The target was a bacterial polymerase nucleotidyl transferase domain-containing protein.

Target sequence: MAQIDPSVIKKASTALRVVSRLASVDGAYLFGSQVEGMSDPWSDIDLAVFVEDFEKWNLRDWVRASVEVQKEAGDDVEVHFFPATALRERDPAGFAAWILTHGVDMRVVANCALSS

Starting nanobody, numbered sequentially along the chain: QVQLVESGGGVVQTGDSLMLSCTVSGHTYRIYLMGWFRQTPRKQREFVAAISGISGMPIYGNSVKGRFTVSRDNAKNMVYLRMNSLKPEDTAVYFCAVSSRFNLLALLNGKLDYWGQGTQVTVSS

All structures and changes in binding described here were computed, not measured.

Trial 1 introduced S55A+L105P into CDR2 and CDR3 of the starting nanobody, which had no reliable pose and hence no contacts to assign to either residue. As a result, predicted affinity decreased. The variant also lacked a reliable pose, so contacts could not explain the decline, and the starting sequence remained the working design.

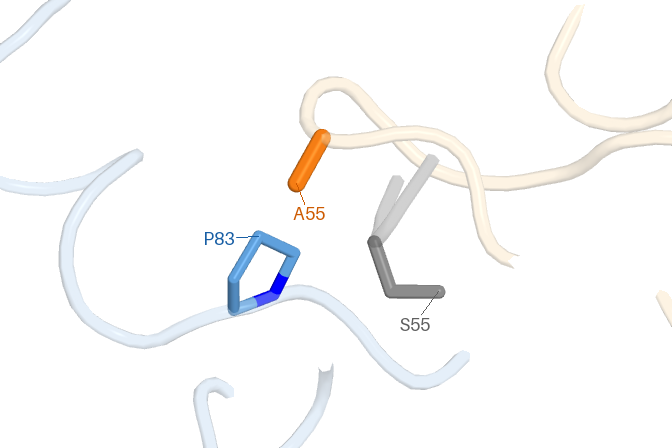
S55A near target P83, with the old binder laid onto the new pose; in close-ups the old side chain is gray, the new one orange and target residues blue. Throughout, dashed lines are the polar contacts of just the one model drawn; some don't hold up in repeat predictions, and the text doesn't count them.

Trial 2 made the CDR3 mutation L104N, replacing a leucine whose partners were likewise undefined. The prediction pointed to a large gain in affinity. A defined pose emerged, in which N104 lay against W62 and S66 of a target helix and hydrogen-bonded to S66. A compact amide may have suited this partly polar surface better than leucine did. L104N was carried into the working design.

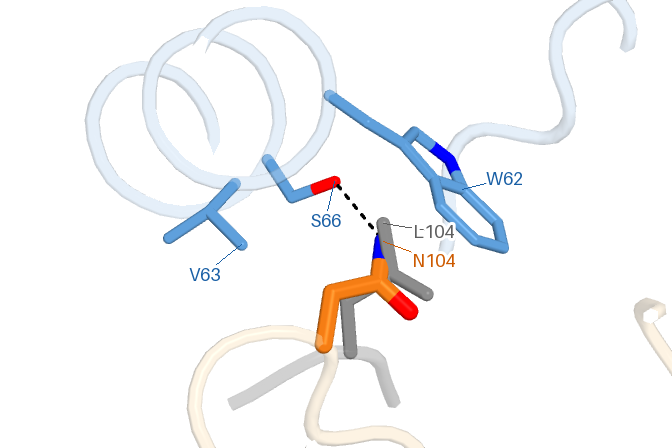
L104N with target W62, V63 and S66.

Trial 3 combined Y32W+I54V. In CDR1, Y32 had only grazed the target's D44 and E78, while I54 in CDR2 had rested on its F31 and H80. With these swapped in, the nanobody was predicted to bind far more weakly. W32 lay against target H80, V54 added target F95 to its partners, and the binder's F102 reached target W62. These added contacts did not explain the loss, although a bulky indole may have been a poor match for the nearby acidic residues.

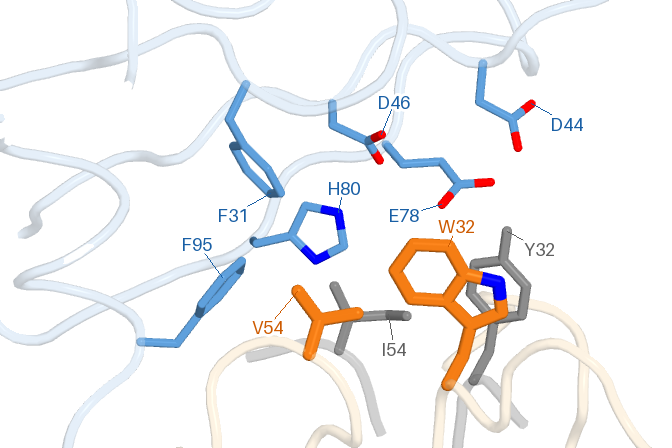
Y32W+I54V with target F31, D44, D46, E78, H80 and F95.

Trial 4 tested L108Q in CDR3, where the leucine had packed against the target's helical residues L59 and V63. The mutation caused a steep fall in predicted affinity, and the model could no longer place the binder with confidence. Glutamine probably failed because it set a polar amide against two aliphatic side chains that offered it no hydrogen-bonding partner.

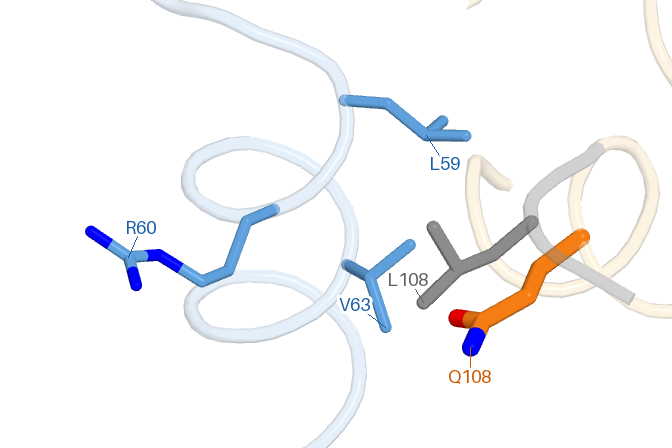
L108Q with target L59, R60 and V63.

Trial 5 introduced S55L, altering a CDR2 serine that had sat against F82 on a target strand. A large loss of affinity was indicated in the prediction, and no dependable pose remained. Although leucine commonly pairs well with phenylalanine, the space beside F82 may have been too tight for it.

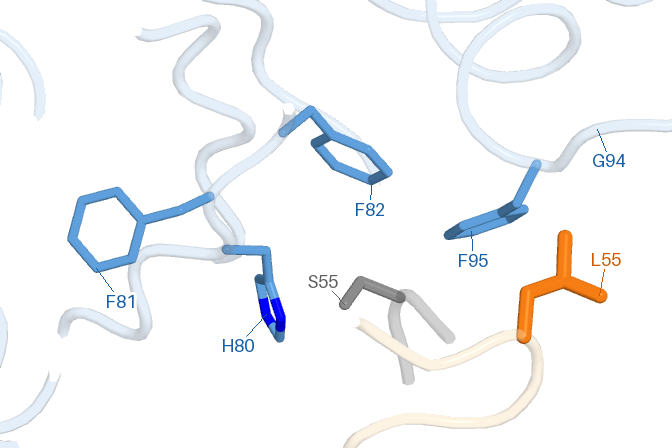
S55L laid onto the earlier pose, with target H80, F81, F82 and F95.

In trial 6, S55D placed an acidic group at the same point of contact with target F82. The substitution yielded a much weaker predicted binder, again without a settled pose. Aspartate is only modestly larger than serine, but its charge would be costly to bury against an aromatic ring. Together with the leucine result, this suggested a preference for a small, neutral side chain.

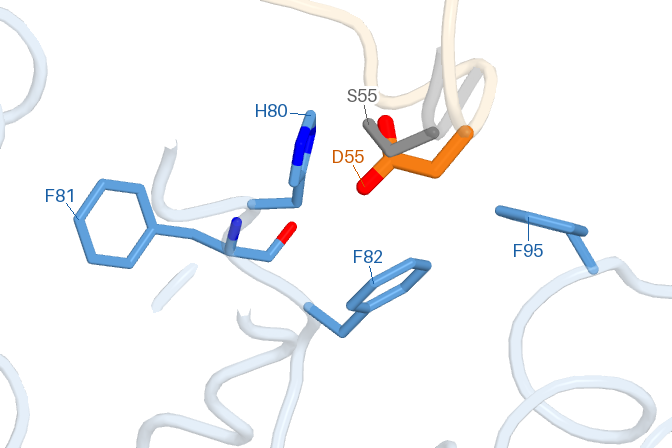
S55D laid onto the earlier pose, with target H80, F81, F82 and F95.

Trial 7 paired L33G+F102Y. L33 in CDR1 had brushed target W62, and F102 in CDR3 had lain across the target's strand residues E78 and H80. Following these mutations, computed affinity dropped. G33 made no persistent contact, and Y102 kept only H80. The binder's I54 gained target F95, R101 formed a salt bridge with target D44, and N103 hydrogen-bonded to target E78. However, its M57, I59 and L107 lost target F82, F54 and L59, respectively. The polar gains apparently did not repay the lost hydrophobic packing, though neither mutation could be blamed individually.

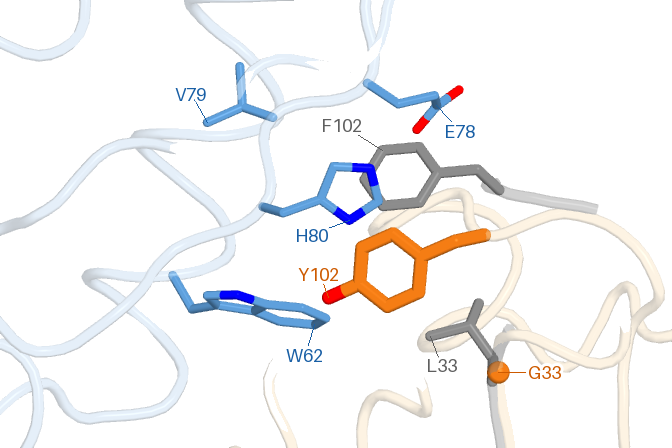
L33G+F102Y with target W62, E78, V79 and H80, the old binder laid onto the new pose.

Trial 8 applied S55L+L105F to residues that had touched target F82 and V63, respectively. The calculation signalled a severe loss of affinity and gave no credible pose. Since S55L alone had behaved similarly, the trial showed only that phenylalanine at binder position 105 did not rescue it.

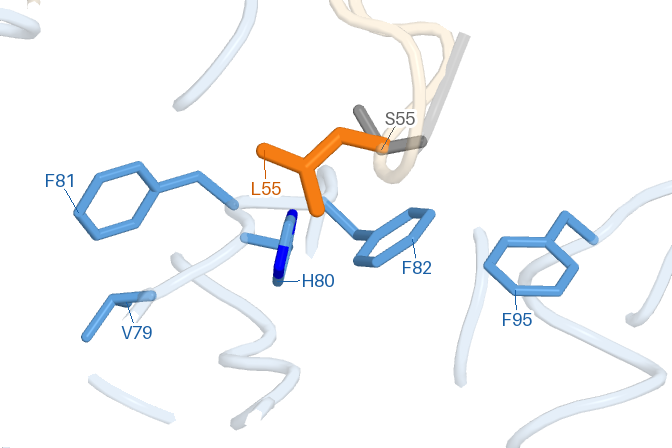
S55L laid onto the earlier pose, with target V79, H80, F81, F82 and F95.

Trial 9 made the single mutation F102V, removing the ring that had covered target E78 and H80. With valine in place, the nanobody was expected to bind more weakly. V102 still touched E78 and made a backbone hydrogen bond to it, but no longer reached H80. The binder's Y32 now met H80 and hydrogen-bonded to target D46, and I54 gained target F95, while M57 and I59 lost target F82 and F54. The phenyl ring may have helped to hold an orientation that kept this part of CDR2 engaged.

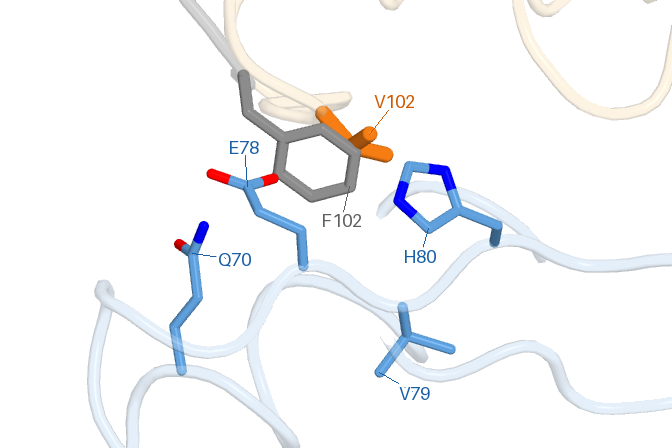
F102V with target Q70, E78, V79 and H80.

Trial 10 examined I54L, exchanging the CDR2 isoleucine that had packed against target F31 and H80 for its isomer. Predicted affinity fell sharply as a result, and the pose became uncertain. Because size and hydrophobicity were essentially unchanged, shape was the likely cause: leucine branches one carbon farther from the backbone and may have fitted these rings less well.

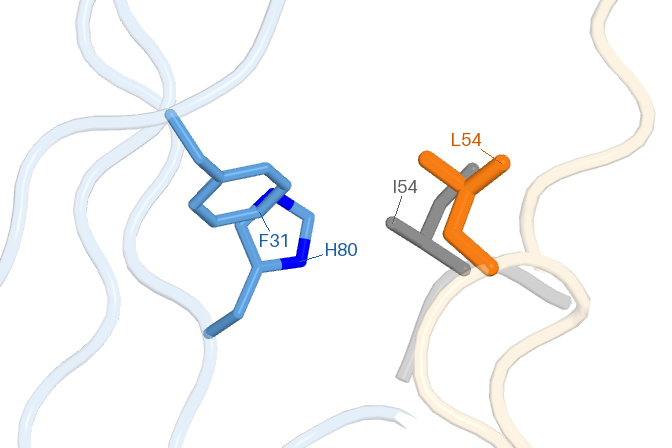
I54L laid onto the earlier pose, with target F31 and H80.

Trial 11 introduced S55Y+I59H in CDR2. S55 had contacted target F82, and I59 had nestled among target F54, L59 and W62. The pair registered as a large predicted loss of affinity, with no trustworthy pose. Tyrosine could have crowded F82, and histidine brought polarity into a hydrophobic cluster, but the two effects could not be separated.

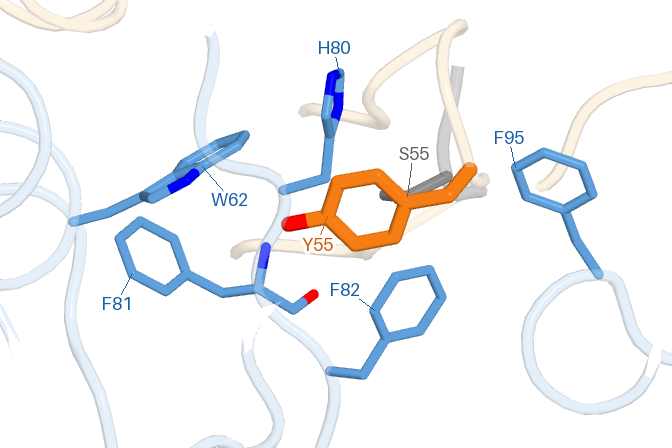
S55Y laid onto the earlier pose, with target W62, H80, F81, F82 and F95.

Trial 12 tested I54R+F102R, replacing the side chains that had met target F31 and H80, and target E78 and H80, respectively. With both arginines swapped in, the nanobody was predicted to bind about as well as the working design, which was retained. The pose shifted, and R54 only skimmed target D44. R102 formed salt bridges with target D44 and D75, packed against D75, and made hydrogen bonds involving the backbone with target Q70 and D75. The binder's R30 gained target W42, and S52 met target W62 and hydrogen-bonded to E78, whereas S55 and M57 lost target F82 and I59 lost target F54. Charge pairing with the acidic loops seemed to offset the surrendered packing.

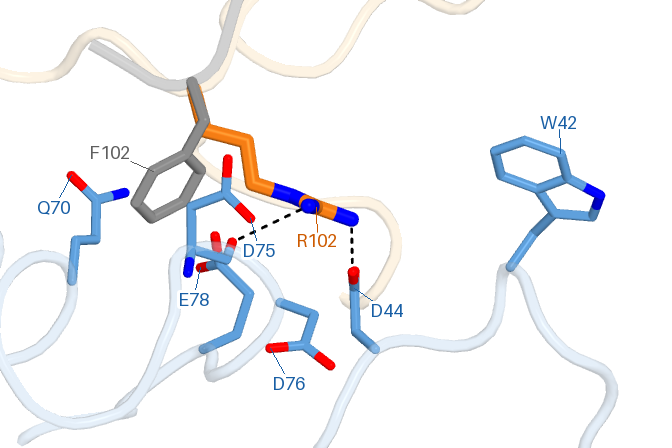
F102R with target W42, D44, Q70, D75, D76 and E78, the old binder laid onto the new pose.

Trial 13 combined T28I+N104L. T28 in CDR1 had made no lasting contact, while N104 had packed against target W62 and S66 and hydrogen-bonded to the latter. The mutations lowered predicted affinity. I28 stayed off the target, and L104 kept only W62 in a shifted pose. The binder's Y32 gained target D46, with a hydrogen bond, and H80, but F47, M57 and I59 lost target L59, F82 and F54, respectively. The decline was consistent with trial 2 and suggested that leucine fitted poorly beside S66.

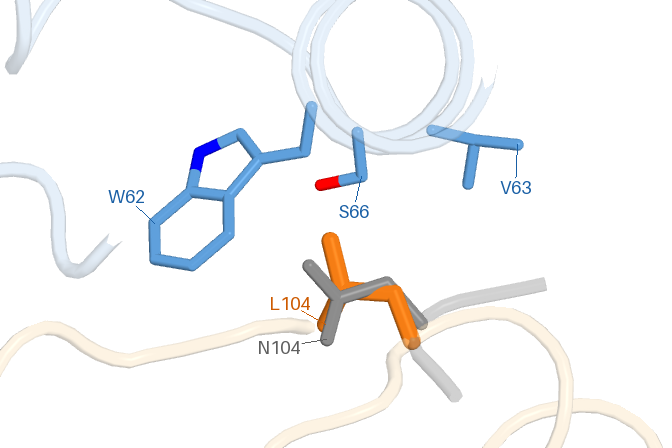
N104L with target W62, V63 and S66.

Trial 14 paired N104L+A106L, changing the asparagine that had engaged target W62 and S66 along with a CDR3 alanine that had no regular partner. The prediction marked a large loss of affinity, and the binder had no well-defined placement. Restoring L104 probably accounted for much of this, since the starting sequence had also lacked a pose, and any effect of A106L remained unresolved.

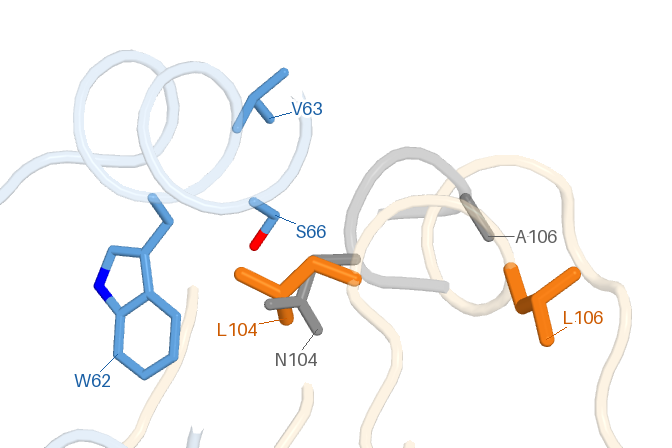
N104L+A106L with target W62, V63 and S66.

Trial 15 introduced S55G+N104G, removing the side chains that had touched target F82 and target W62 and S66, respectively. The two glycines left a far weaker predicted binder with no convincing pose. Lost contacts and greater flexibility in both loops were plausible causes, although their shares were unknown.

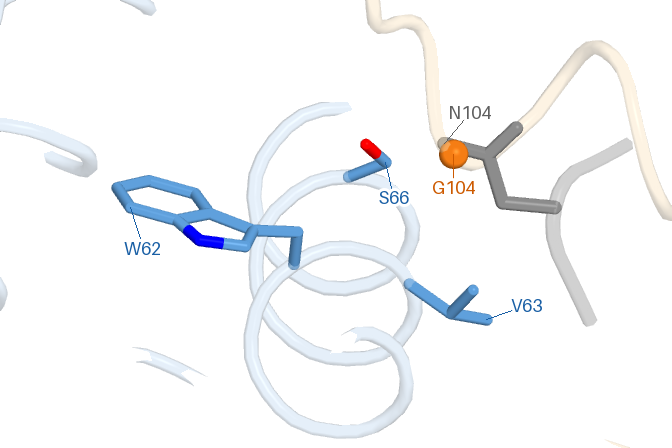
N104G with target W62, V63 and S66.

Trial 16 made the CDR2 mutation S52P at a serine with no consistent target contact. In consequence, modelled affinity decreased greatly and the pose was lost. Direct contacts offered no explanation. Proline restricts the backbone and lacks an amide hydrogen, so it may have distorted the loop that presented the binder's I54 and S55.

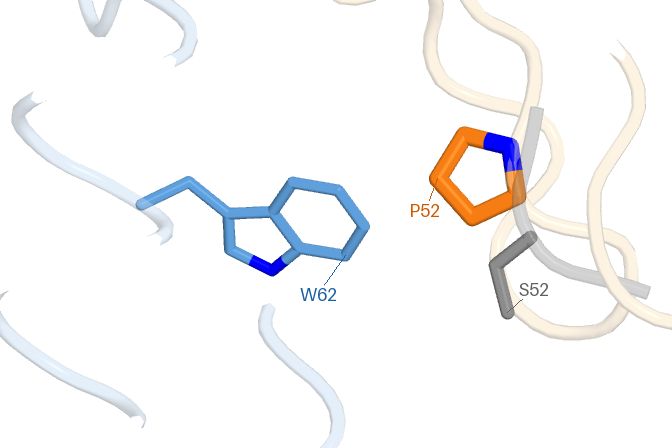
S52P with target W62.

Trial 17 tested Y32K, replacing the CDR1 tyrosine that had made only glancing contact with target D44 and E78. The calculation indicated a gain in affinity. K32 formed salt bridges with both residues. Its flexible, positively charged side chain probably complemented this acidic patch in a way that neither tyrosine nor tryptophan could. Y32K joined L104N in the working design.

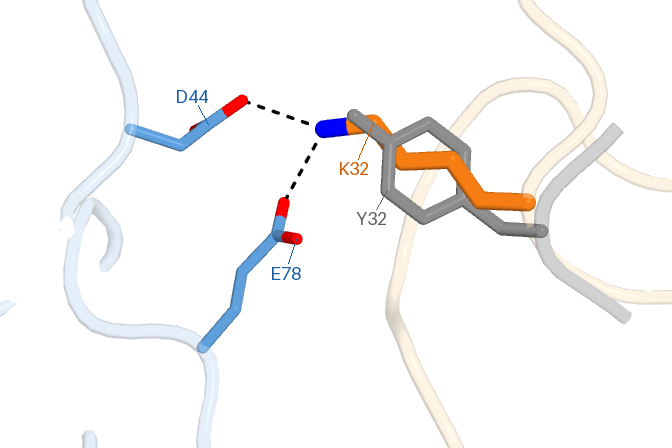
Y32K with target D44 and E78.

Trial 18 introduced N104I+L105I in CDR3. In the working design, N104 had packed against target W62, V63 and S66 and hydrogen-bonded to S66, while L105 had touched target V63. With the two isoleucines swapped in, the nanobody became a stronger predicted binder. The pose shifted: I104 lay against W62 and S66 without the hydrogen bond, and I105 reached along the target helix to S66, V67 and Q70. The binder's K32 gained a salt bridge with target D46, I54 gained target F95, and F102 gained target W62, while F47 and I59 lost target L59 and M57 lost target F82. The β-branched pair may have fitted the helix more closely, although neither mutation was tested alone. The hydrogen bond to S66 was evidently dispensable, so leucine's weakness at position 104 may have reflected shape more than hydrophobicity. Both mutations were retained.

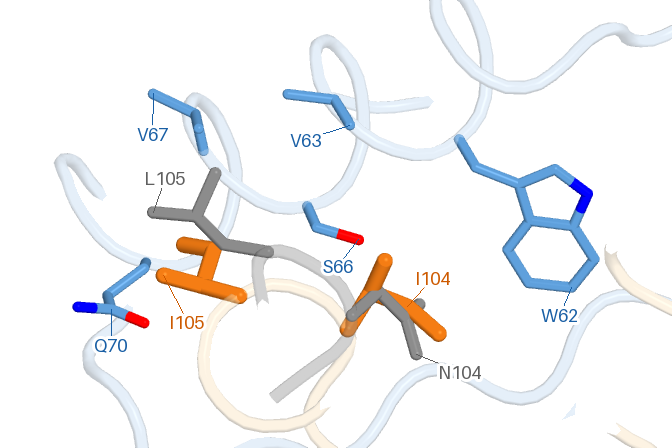
N104I+L105I with target W62, V63, S66, V67 and Q70.

This variant was the best overall. It differed from the starting nanobody by Y32K+L104I+L105I, had a confidently modelled interface, and was predicted to bind far more strongly.

Final sequence: QVQLVESGGGVVQTGDSLMLSCTVSGHTYRIKLMGWFRQTPRKQREFVAAISGISGMPIYGNSVKGRFTVSRDNAKNMVYLRMNSLKPEDTAVYFCAVSSRFNIIALLNGKLDYWGQGTQVTVSS

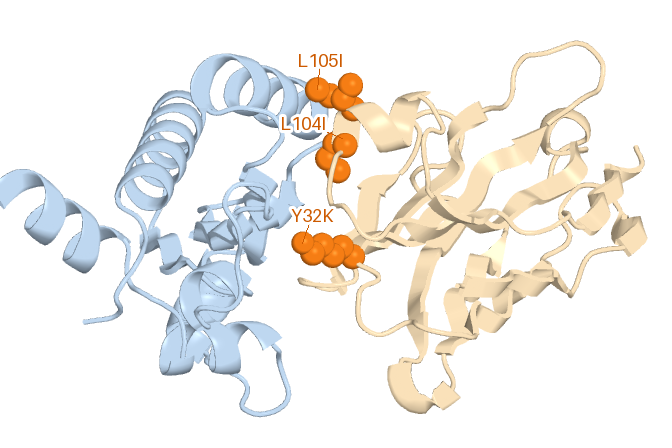
The final complex, with the target pale blue, the binder pale orange and the side chains that differ from the start shown as orange spheres.

Taken together, the predictions favored a largely hydrophobic interface supported by a positive charge, with K32 pairing with the target's D46 and E78. In CDR3, they favored an aromatic F102 spanning target W62, E78, V79 and H80, with a backbone hydrogen bond to E78. Isoleucines at binder positions 104 and 105 followed the target helix from W62 to Q70, and an aliphatic L108 covered target L59. Asparagine was a workable alternative at position 104. In CDR2, the preferred arrangement placed I54 against target F31, H80 and F95, a small, neutral S55 against target F82, M57 against target F54 and P83, and I59 against target W62.

The predictions argued against bulk or negative charge at binder position 55, proline at 52, leucine at 54 or 104, valine at 102 and a polar amide at 108. Tryptophan at 32, histidine at 59 and the glycine substitutions were disfavored only in combination with other mutations, and arginines at 54 and 102 together gave a different pose with no net advantage. Overall, the modelled target favored a cation at its acidic patch and closely fitting nonpolar side chains across its helix and strands, where even the difference between leucine and isoleucine mattered.